Q: How does a binder grip a largely helical patch where greasy leucine, isoleucine and valine side chains sit among charged and polar groups, which need new partners when they lose their water? The target is a DUF1653 domain-containing protein, and the binder is a nanobody, numbered sequentially rather than by an antibody scheme.

Target sequence: MNDKITLGKYRHYKGNEYYVEDVARHSEDLSYLVVYRCLYGEFGLWVRPLEMFLEDVTIDGVVQPRFAYQGPLTSADIDAMPEAVRAKVLANQ

Starting nanobody: QVQLQESGGGLVQAGGSLRLSCAASGNISSDDYMGWYRQAPGKEREFVAAILGSGRTYYADSVKGRFTISRDNAKNTVYLQMNSLKPEDTAVYYCASALTRYWGQGTQVTVSS

Folding the sequences together gives this model.
């Protein structure tokens, strides 16, 4: 359980979707990093500082979340994953 | 809120079969993942099987060919048919929904040699 951020599907303000699967701690400065996976392309795994992930952005004068929570992964999301990625996602529960 | 109740566990000899049931109360989305996980004493919980809203199924390598997951949407119930059981299958089996957002209490399966 991660009380710093809700794990699940997020939509970036540019439209792409990501799966936030964990929060890690940077061993040198003790900051928190969001561990998230692209739900498109090669389904790559990335990290980003927690505060940057959670911040708002201003786009054309409109304040909105950089990443907006969408809920848990759906069956369609899981089906779209390459098999190796799907196995890791299912196992990481 | 969703609540999950597992049943069907017990003691069985190696080579035998058991069928686990997971009854869900509350509304489960047709897109919800349903799955089974298990945990042996002193070990981390591991994935066993999943059935998706589409009906597609996935299995851990260790149970492929021996276990079958299925769903009865009318009863809001997911089943795990466990055949050719081995002592290594001994564990508490947990039903999970919405990628483990909701968990059952577990049912013990013990396979004697």
């Amino acid at each position: 359980m991660n009380d710093k951020i809700t794990l699940g599907k997020y939509r970036h303000y540019k439209g792409n979707e990501y799966y936030v699967e964990d929060v890690a701690r940077h061993s040198e400065d003790l900051s928190y990093l969001v561990v998230y996976r692209c739900l498109y392309g090669e389904f790559g795994l990335w990290v980003r500082p927690l505060e940057m992930f959670l911040e708002d952005v201003t786009i054309d004068g409109v304040v909105q979340p950089r990443f907006a929570y969408q809920g848990p992964l759906t069956s369609a999301d899981i089906d779209a994953m390459p098999e190796a990625v799907r196995a890791k996602v299912l196992a990481n529960q | 809120q969703v609540q999950l109740q597992e049943s069907g566990g017990g003691l069985v000899q190696a080579g035998g079969s058991l069928r686990l049931s997971c009854a869900a109360s509350g509304n489960i989305s047709s897109d919800d993942y349903m799955g089974w996980y298990r945990q042996a004493p002193g070990k981390e919980r591991e994935f066993v099987a999943a059935i998706l809203g589409s009906g597609r199924t996935y299995y851990a390598d260790s149970v492929k060919g021996r276990f079958t997951i299925s769903r009865d949407n009318a009863k809001n119930t997911v089943y795990l048919q466990m055949n050719s059981l081995k002592p290594e299958d001994t564990a508490v089996y947990y039903c999970a929904s919405a990628l483990t957002r909701y968990w059952g209490q577990g049912t013990q399966v013990t396979v004697s040699s």

A: The starting model sets binder CDR1 against target Thr74, Ser75 and Ile78, while CDR2 reaches target Asp79 and Arg86, and framework residues meet target Leu90. All structures and binding outcomes here are computed, with no experiment behind them.

Q: Is the Asp31Phe variant going to bind the target worse?

A: No, it is predicted to bind about equally, so the start remains our reference, the best design so far. In CDR1, Asp31 lies against target Thr74 and hydrogen-bonds through its backbone to target Ser75. Phe31 holds no lasting contact, but binder Asp32 takes up both partners, which may compensate.

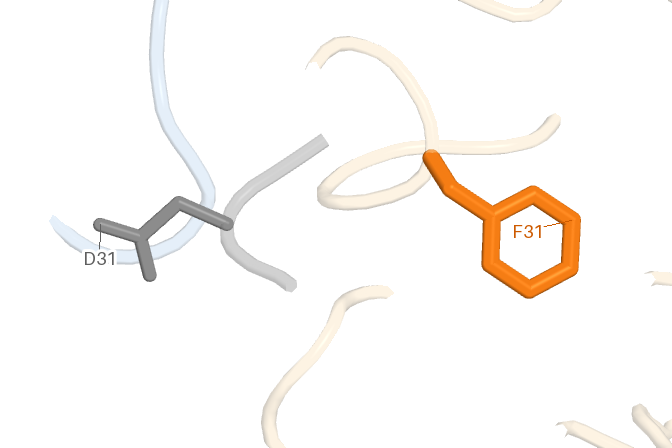
Asp31Phe, with the old binder overlaid on the new pose, the old side chain gray and the new orange; target residues, blue in close-ups, are too distant to appear. Dashes in these pictures mark polar contacts in a single prediction; the text counts only contacts that most of the models share.

Q: Claim: the Tyr33His variant is a better binder than the reference. Agree or disagree?

A: Disagree; it is predicted to bind worse. Tyr33, also in CDR1, rests on target Ile78 and Leu90. The smaller, more polar histidine may suit those hydrocarbon side chains poorly, though the variant has no reliable pose to confirm this.

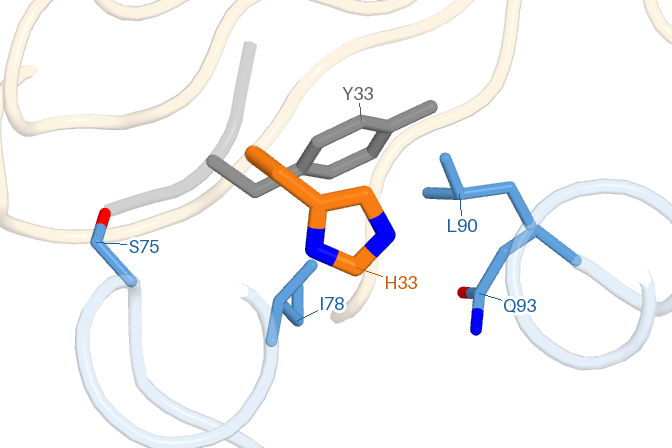
Tyr33His beside target Ser75, Ile78, Leu90 and Gln93.

Q: Would you keep the Leu52Gly/Gly53Thr variant or drop it?

A: Keep it; predicted binding improves, and it becomes the reference. In CDR2, Leu52 touches target Ser75 and Ile78, and the Gly53 backbone bonds to that serine. Neither replacement makes a steady contact. However, binder Tyr33 leaves target Leu90 for Ser75 and a hydrogen bond with Asp79, while binder Arg45 bonds to the backbone of target Gln93. The gain may come from this resettling, and neither swap can be credited alone.

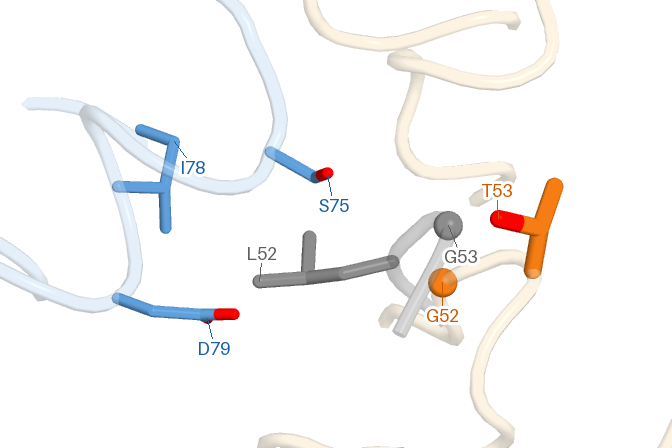
Leu52Gly/Gly53Thr with target Ser75, Ile78 and Asp79.

Q: Is the Tyr33Leu/Leu99Ile variant predicted to bind more strongly?

A: No, it is predicted to bind far more weakly. In the reference, binder Tyr33 bonds to target Asp79, and Leu99 in CDR3 nestles against target Leu73, Thr74 and Ile78. The swaps remove a hydroxyl-bearing ring and move a branch nearer the backbone. Either might spoil the fit, but the modelled placement is too uncertain to tell.

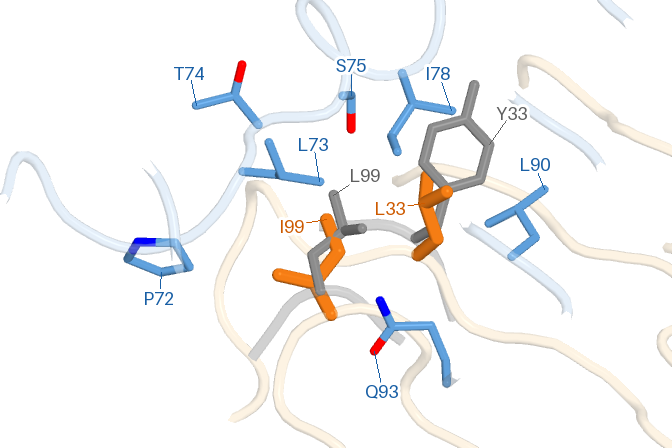
Tyr33Leu/Leu99Ile among target residues including Leu73, Thr74, Ser75 and Ile78.

Q: Would the Ser30Asp/Ala98Gly variant bind less well than the reference?

A: Yes, far less well in the prediction, with no dependable pose. Binder Ser30 in CDR1 has no steady partner, and Ala98 in CDR3 only grazes target Gln93, so lost contacts explain little. Added charge or a looser loop could be responsible.

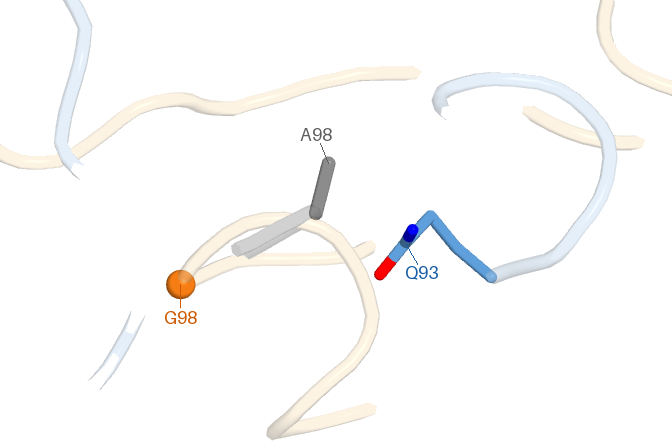
Ala98Gly near target Gln93, with the variant overlaid on the earlier design's pose.

Q: Is the Asp31Gly variant going to bind worse?

A: Yes, it is expected to bind worse. Glycine preserves backbone bonding to target Ser75 but gives up the aspartate's contact with target Thr74. Binder Leu99 also loses that threonine, and binder Arg101 loses its hydrogen bonds to target Tyr19 and Gln93, suggesting that the effect spreads into CDR3.

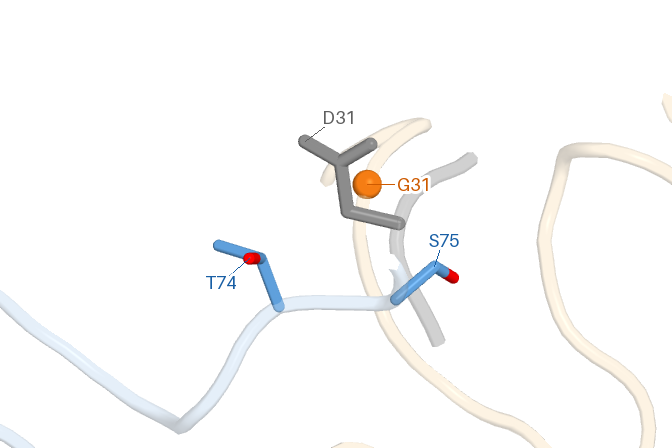
Asp31Gly beside target Thr74 and Ser75.

Q: Claim: the Asp31Leu variant binds better than the reference. Agree or disagree?

A: Disagree; computed binding is far worse. Asp31 meets target Thr74 and Ser75, whereas the leucine variant cannot be placed with confidence. Greasiness alone is an unconvincing explanation, since phenylalanine is tolerated here in the starting design.

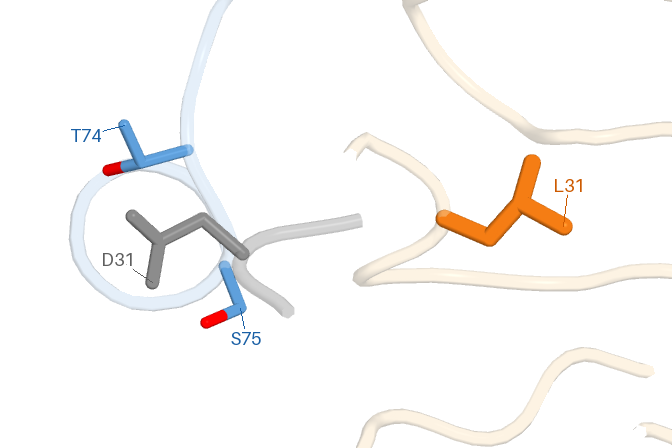
Asp31Leu overlaid on the earlier design's pose, with target Thr74 and Ser75.

Q: Would you keep the Ala98Ile variant or drop it?

A: Keep it; predicted binding improves greatly, making this the new reference. Where alanine only brushes target Gln93, isoleucine packs against it. Glutamine has methylene groups beneath its polar tip, so a larger hydrocarbon can plausibly fill space alongside it. The branched side chain may also steady CDR3.

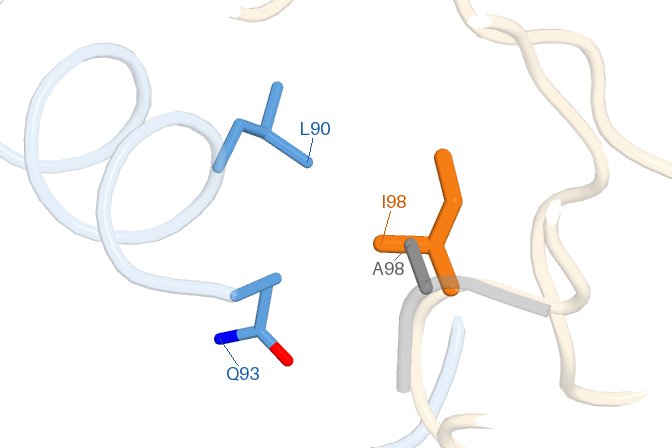
Ala98Ile with target Leu90 and Gln93.

Q: Is the Leu99Thr/Thr100Ile variant predicted to bind more strongly?

A: No, its modelled binding is far weaker. Binder Thr99 retains target Leu73 and Thr74 but loses Ile78, while binder Ile100 turns a glancing touch on target Pro72 into packing. That and other added contacts do not rescue it. A short, polar residue failing to reach target Ile78 is a plausible cause, though the swaps are not tested separately.

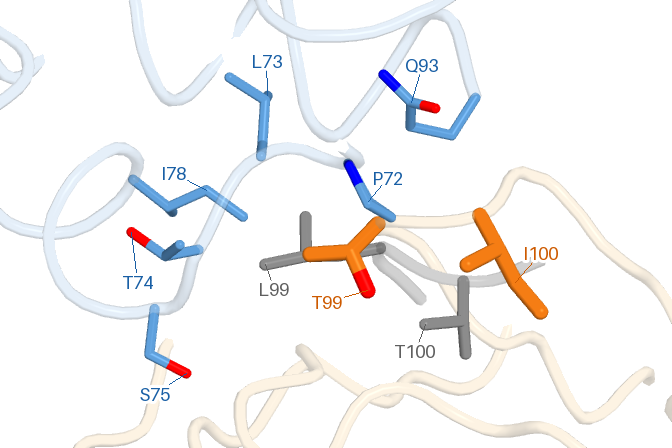
Leu99Thr/Thr100Ile among target residues including Pro72, Leu73, Thr74 and Ile78.

Q: Would the Arg101Tyr variant bind less well than the reference?

A: Yes, it is predicted to bind less well. Arg101 in CDR3 hydrogen-bonds to target Tyr19 and Gln93, and tyrosine keeps only the latter bond. Arginine's flexible reach and multiple donors may suit this spot better than a rigid ring with one hydroxyl.

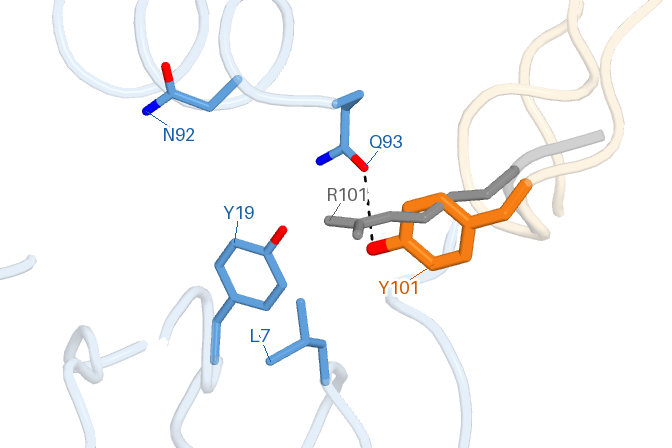
Arg101Tyr with target Leu7, Tyr19, Asn92 and Gln93.

Q: Is the Leu99Phe variant going to bind worse?

A: No, about equally by prediction, so the reference stands. The ring keeps target Leu73 and Ile78, gives up Thr74, and reaches Val89, Leu90 and Gln93. Phenylalanine seems compatible with this mostly nonpolar surface, but touching more residues brings no clear benefit here.

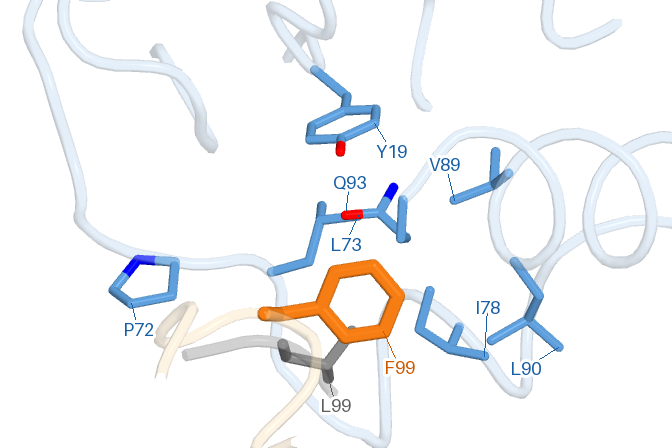
Leu99Phe among target residues including Leu73, Ile78, Val89, Leu90 and Gln93.

Q: Claim: the Tyr33Val variant is a better binder than the reference. Agree or disagree?

A: Disagree; predicted binding is about equal, and the reference is unchanged. Valine still touches target Ser75 and Ile78 but cannot hydrogen-bond to Asp79, and binder Arg101 loses target Tyr19. Meanwhile, binder Thr53 gains packing and hydrogen bonds with target Ser75, which may balance the losses.

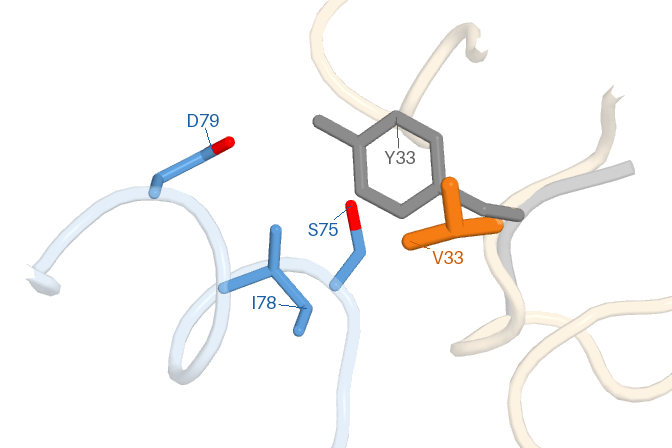
Tyr33Val beside target Ser75, Ile78 and Asp79.

Q: Would you keep the Tyr58Arg variant or drop it?

A: Drop it; predicted binding suffers badly, and no trustworthy pose emerges. Tyr58 in CDR2 bonds to target Asp79 while lying against target Arg86 and Leu90. Arginine could in principle pair with the aspartate, but losing the ring and bringing positive charge near target Arg86 may cost more.

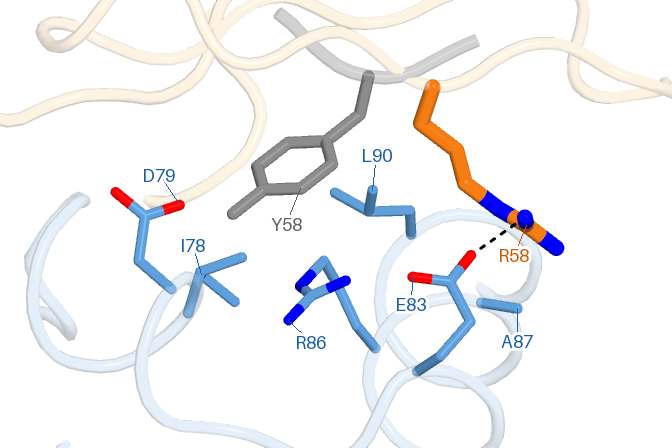
Tyr58Arg among target residues including Asp79, Glu83, Arg86 and Leu90.

Q: Is the Asp31Ser/Ile98Gln variant predicted to bind more strongly?

A: No, far more weakly, and its computed placement is uncertain. The swaps alter both binder Asp31, which meets target Thr74 and Ser75, and binder Ile98, which leans on target Gln93. Each position is sensitive to single swaps, so either could account for the decline.

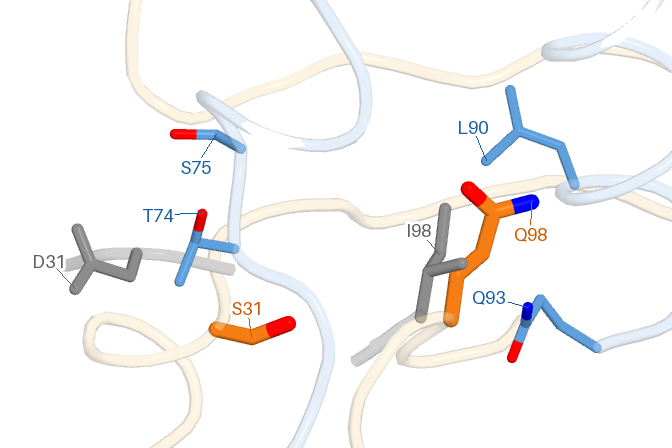
Asp31Ser/Ile98Gln with target Thr74, Ser75, Leu90 and Gln93.

Q: Would the Tyr33His/Arg101Tyr variant bind less well than the reference?

A: Yes, it is expected to bind far less well. Binder Tyr33 bonds to target Asp79, and binder Arg101 to target Tyr19 and Gln93, but the variant yields no credible pose for comparison. Each swap is unfavorable alone, histidine in the starting design, so their costs may accumulate.

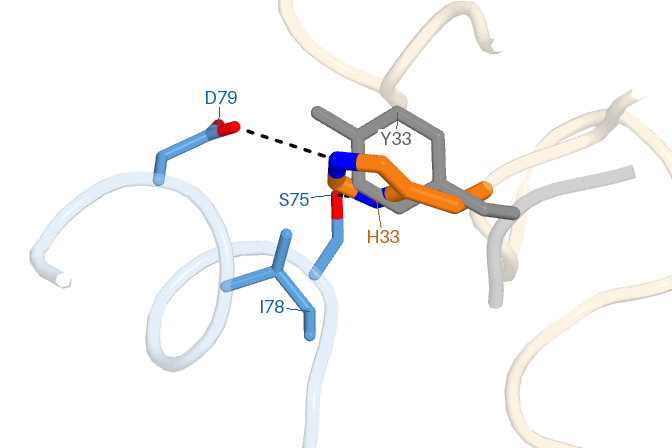
The Tyr33His swap beside target Ser75, Ile78 and Asp79.

Q: Is the Tyr33Val/Leu99Phe variant going to bind worse?

A: No, it is predicted to bind better and becomes the reference. Binder Val33 keeps target Ser75 but releases Ile78 and Asp79. Binder Phe99 holds target Leu73 and Ile78, trading Thr74 for Val89 and Gln93. Binder Tyr37, Ala50 and Thr53 gain contacts with target Gln93, Leu90 and Ser75 respectively, although binder Arg101 loses its bond to target Tyr19. Each swap alone is about neutral, so shrinking one side chain may help the enlarged one settle.

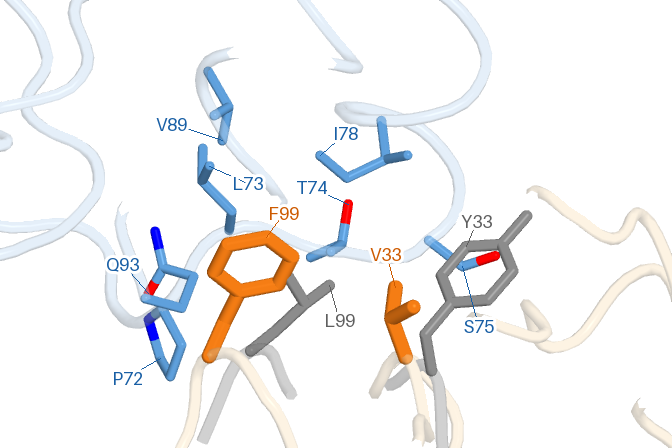
Tyr33Val/Leu99Phe among target residues including Leu73, Ser75, Ile78, Val89 and Gln93.

Q: Which design comes out best overall?

A: The one carrying Tyr33Val/Leu52Gly/Gly53Thr/Ala98Ile/Leu99Phe, which has a confidently modelled interface and is predicted to bind far better than the start.

Final nanobody: QVQLQESGGGLVQAGGSLRLSCAASGNISSDDVMGWYRQAPGKEREFVAAIGTSGRTYYADSVKGRFTISRDNAKNTVYLQMNSLKPEDTAVYYCASIFTRYWGQGTQVTVSS

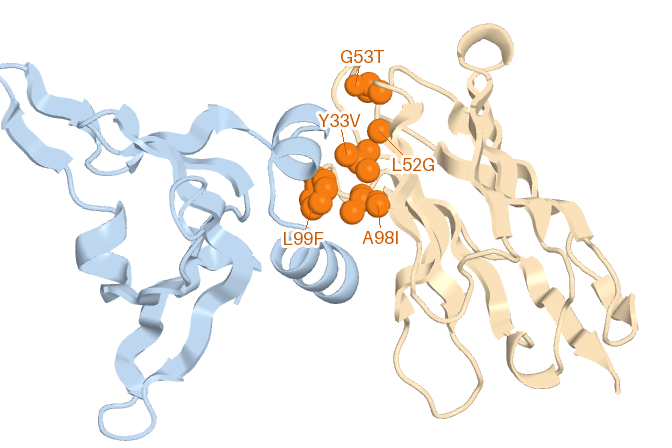
The whole final complex, with the target pale blue, the binder pale orange and side chains that differ from the start as orange spheres.

Q: What does this target want from a binder?

A: The predictions favor nonpolar bulk in CDR3, with binder Ile98 against target Gln93, and leucine or phenylalanine at binder position 99 over target Leu73 and Ile78. Phenylalanine pays off when paired with the small valine at binder position 33.

Around that core, they favor polar partners. Binder Asp31 meets target Thr74 and Ser75, and binder Thr53, introduced together with Gly52, bonds to the same serine. Binder Tyr58 offers a hydroxyl to target Asp79 and a ring to target Ile78 and Arg86, while binder Arg101 bonds to target Gln93. The binder's framework takes part too, with Tyr37, Phe47 and Ala50 around target Leu90, though no swap tests these.

The predictions disfavor glycine or leucine at binder position 31, histidine at 33, arginine at 58 and tyrosine at 101. Glycine or glutamine at 98 and isoleucine or threonine at 99 also deserve caution, but they appear only in paired swaps, so their own costs remain uncertain.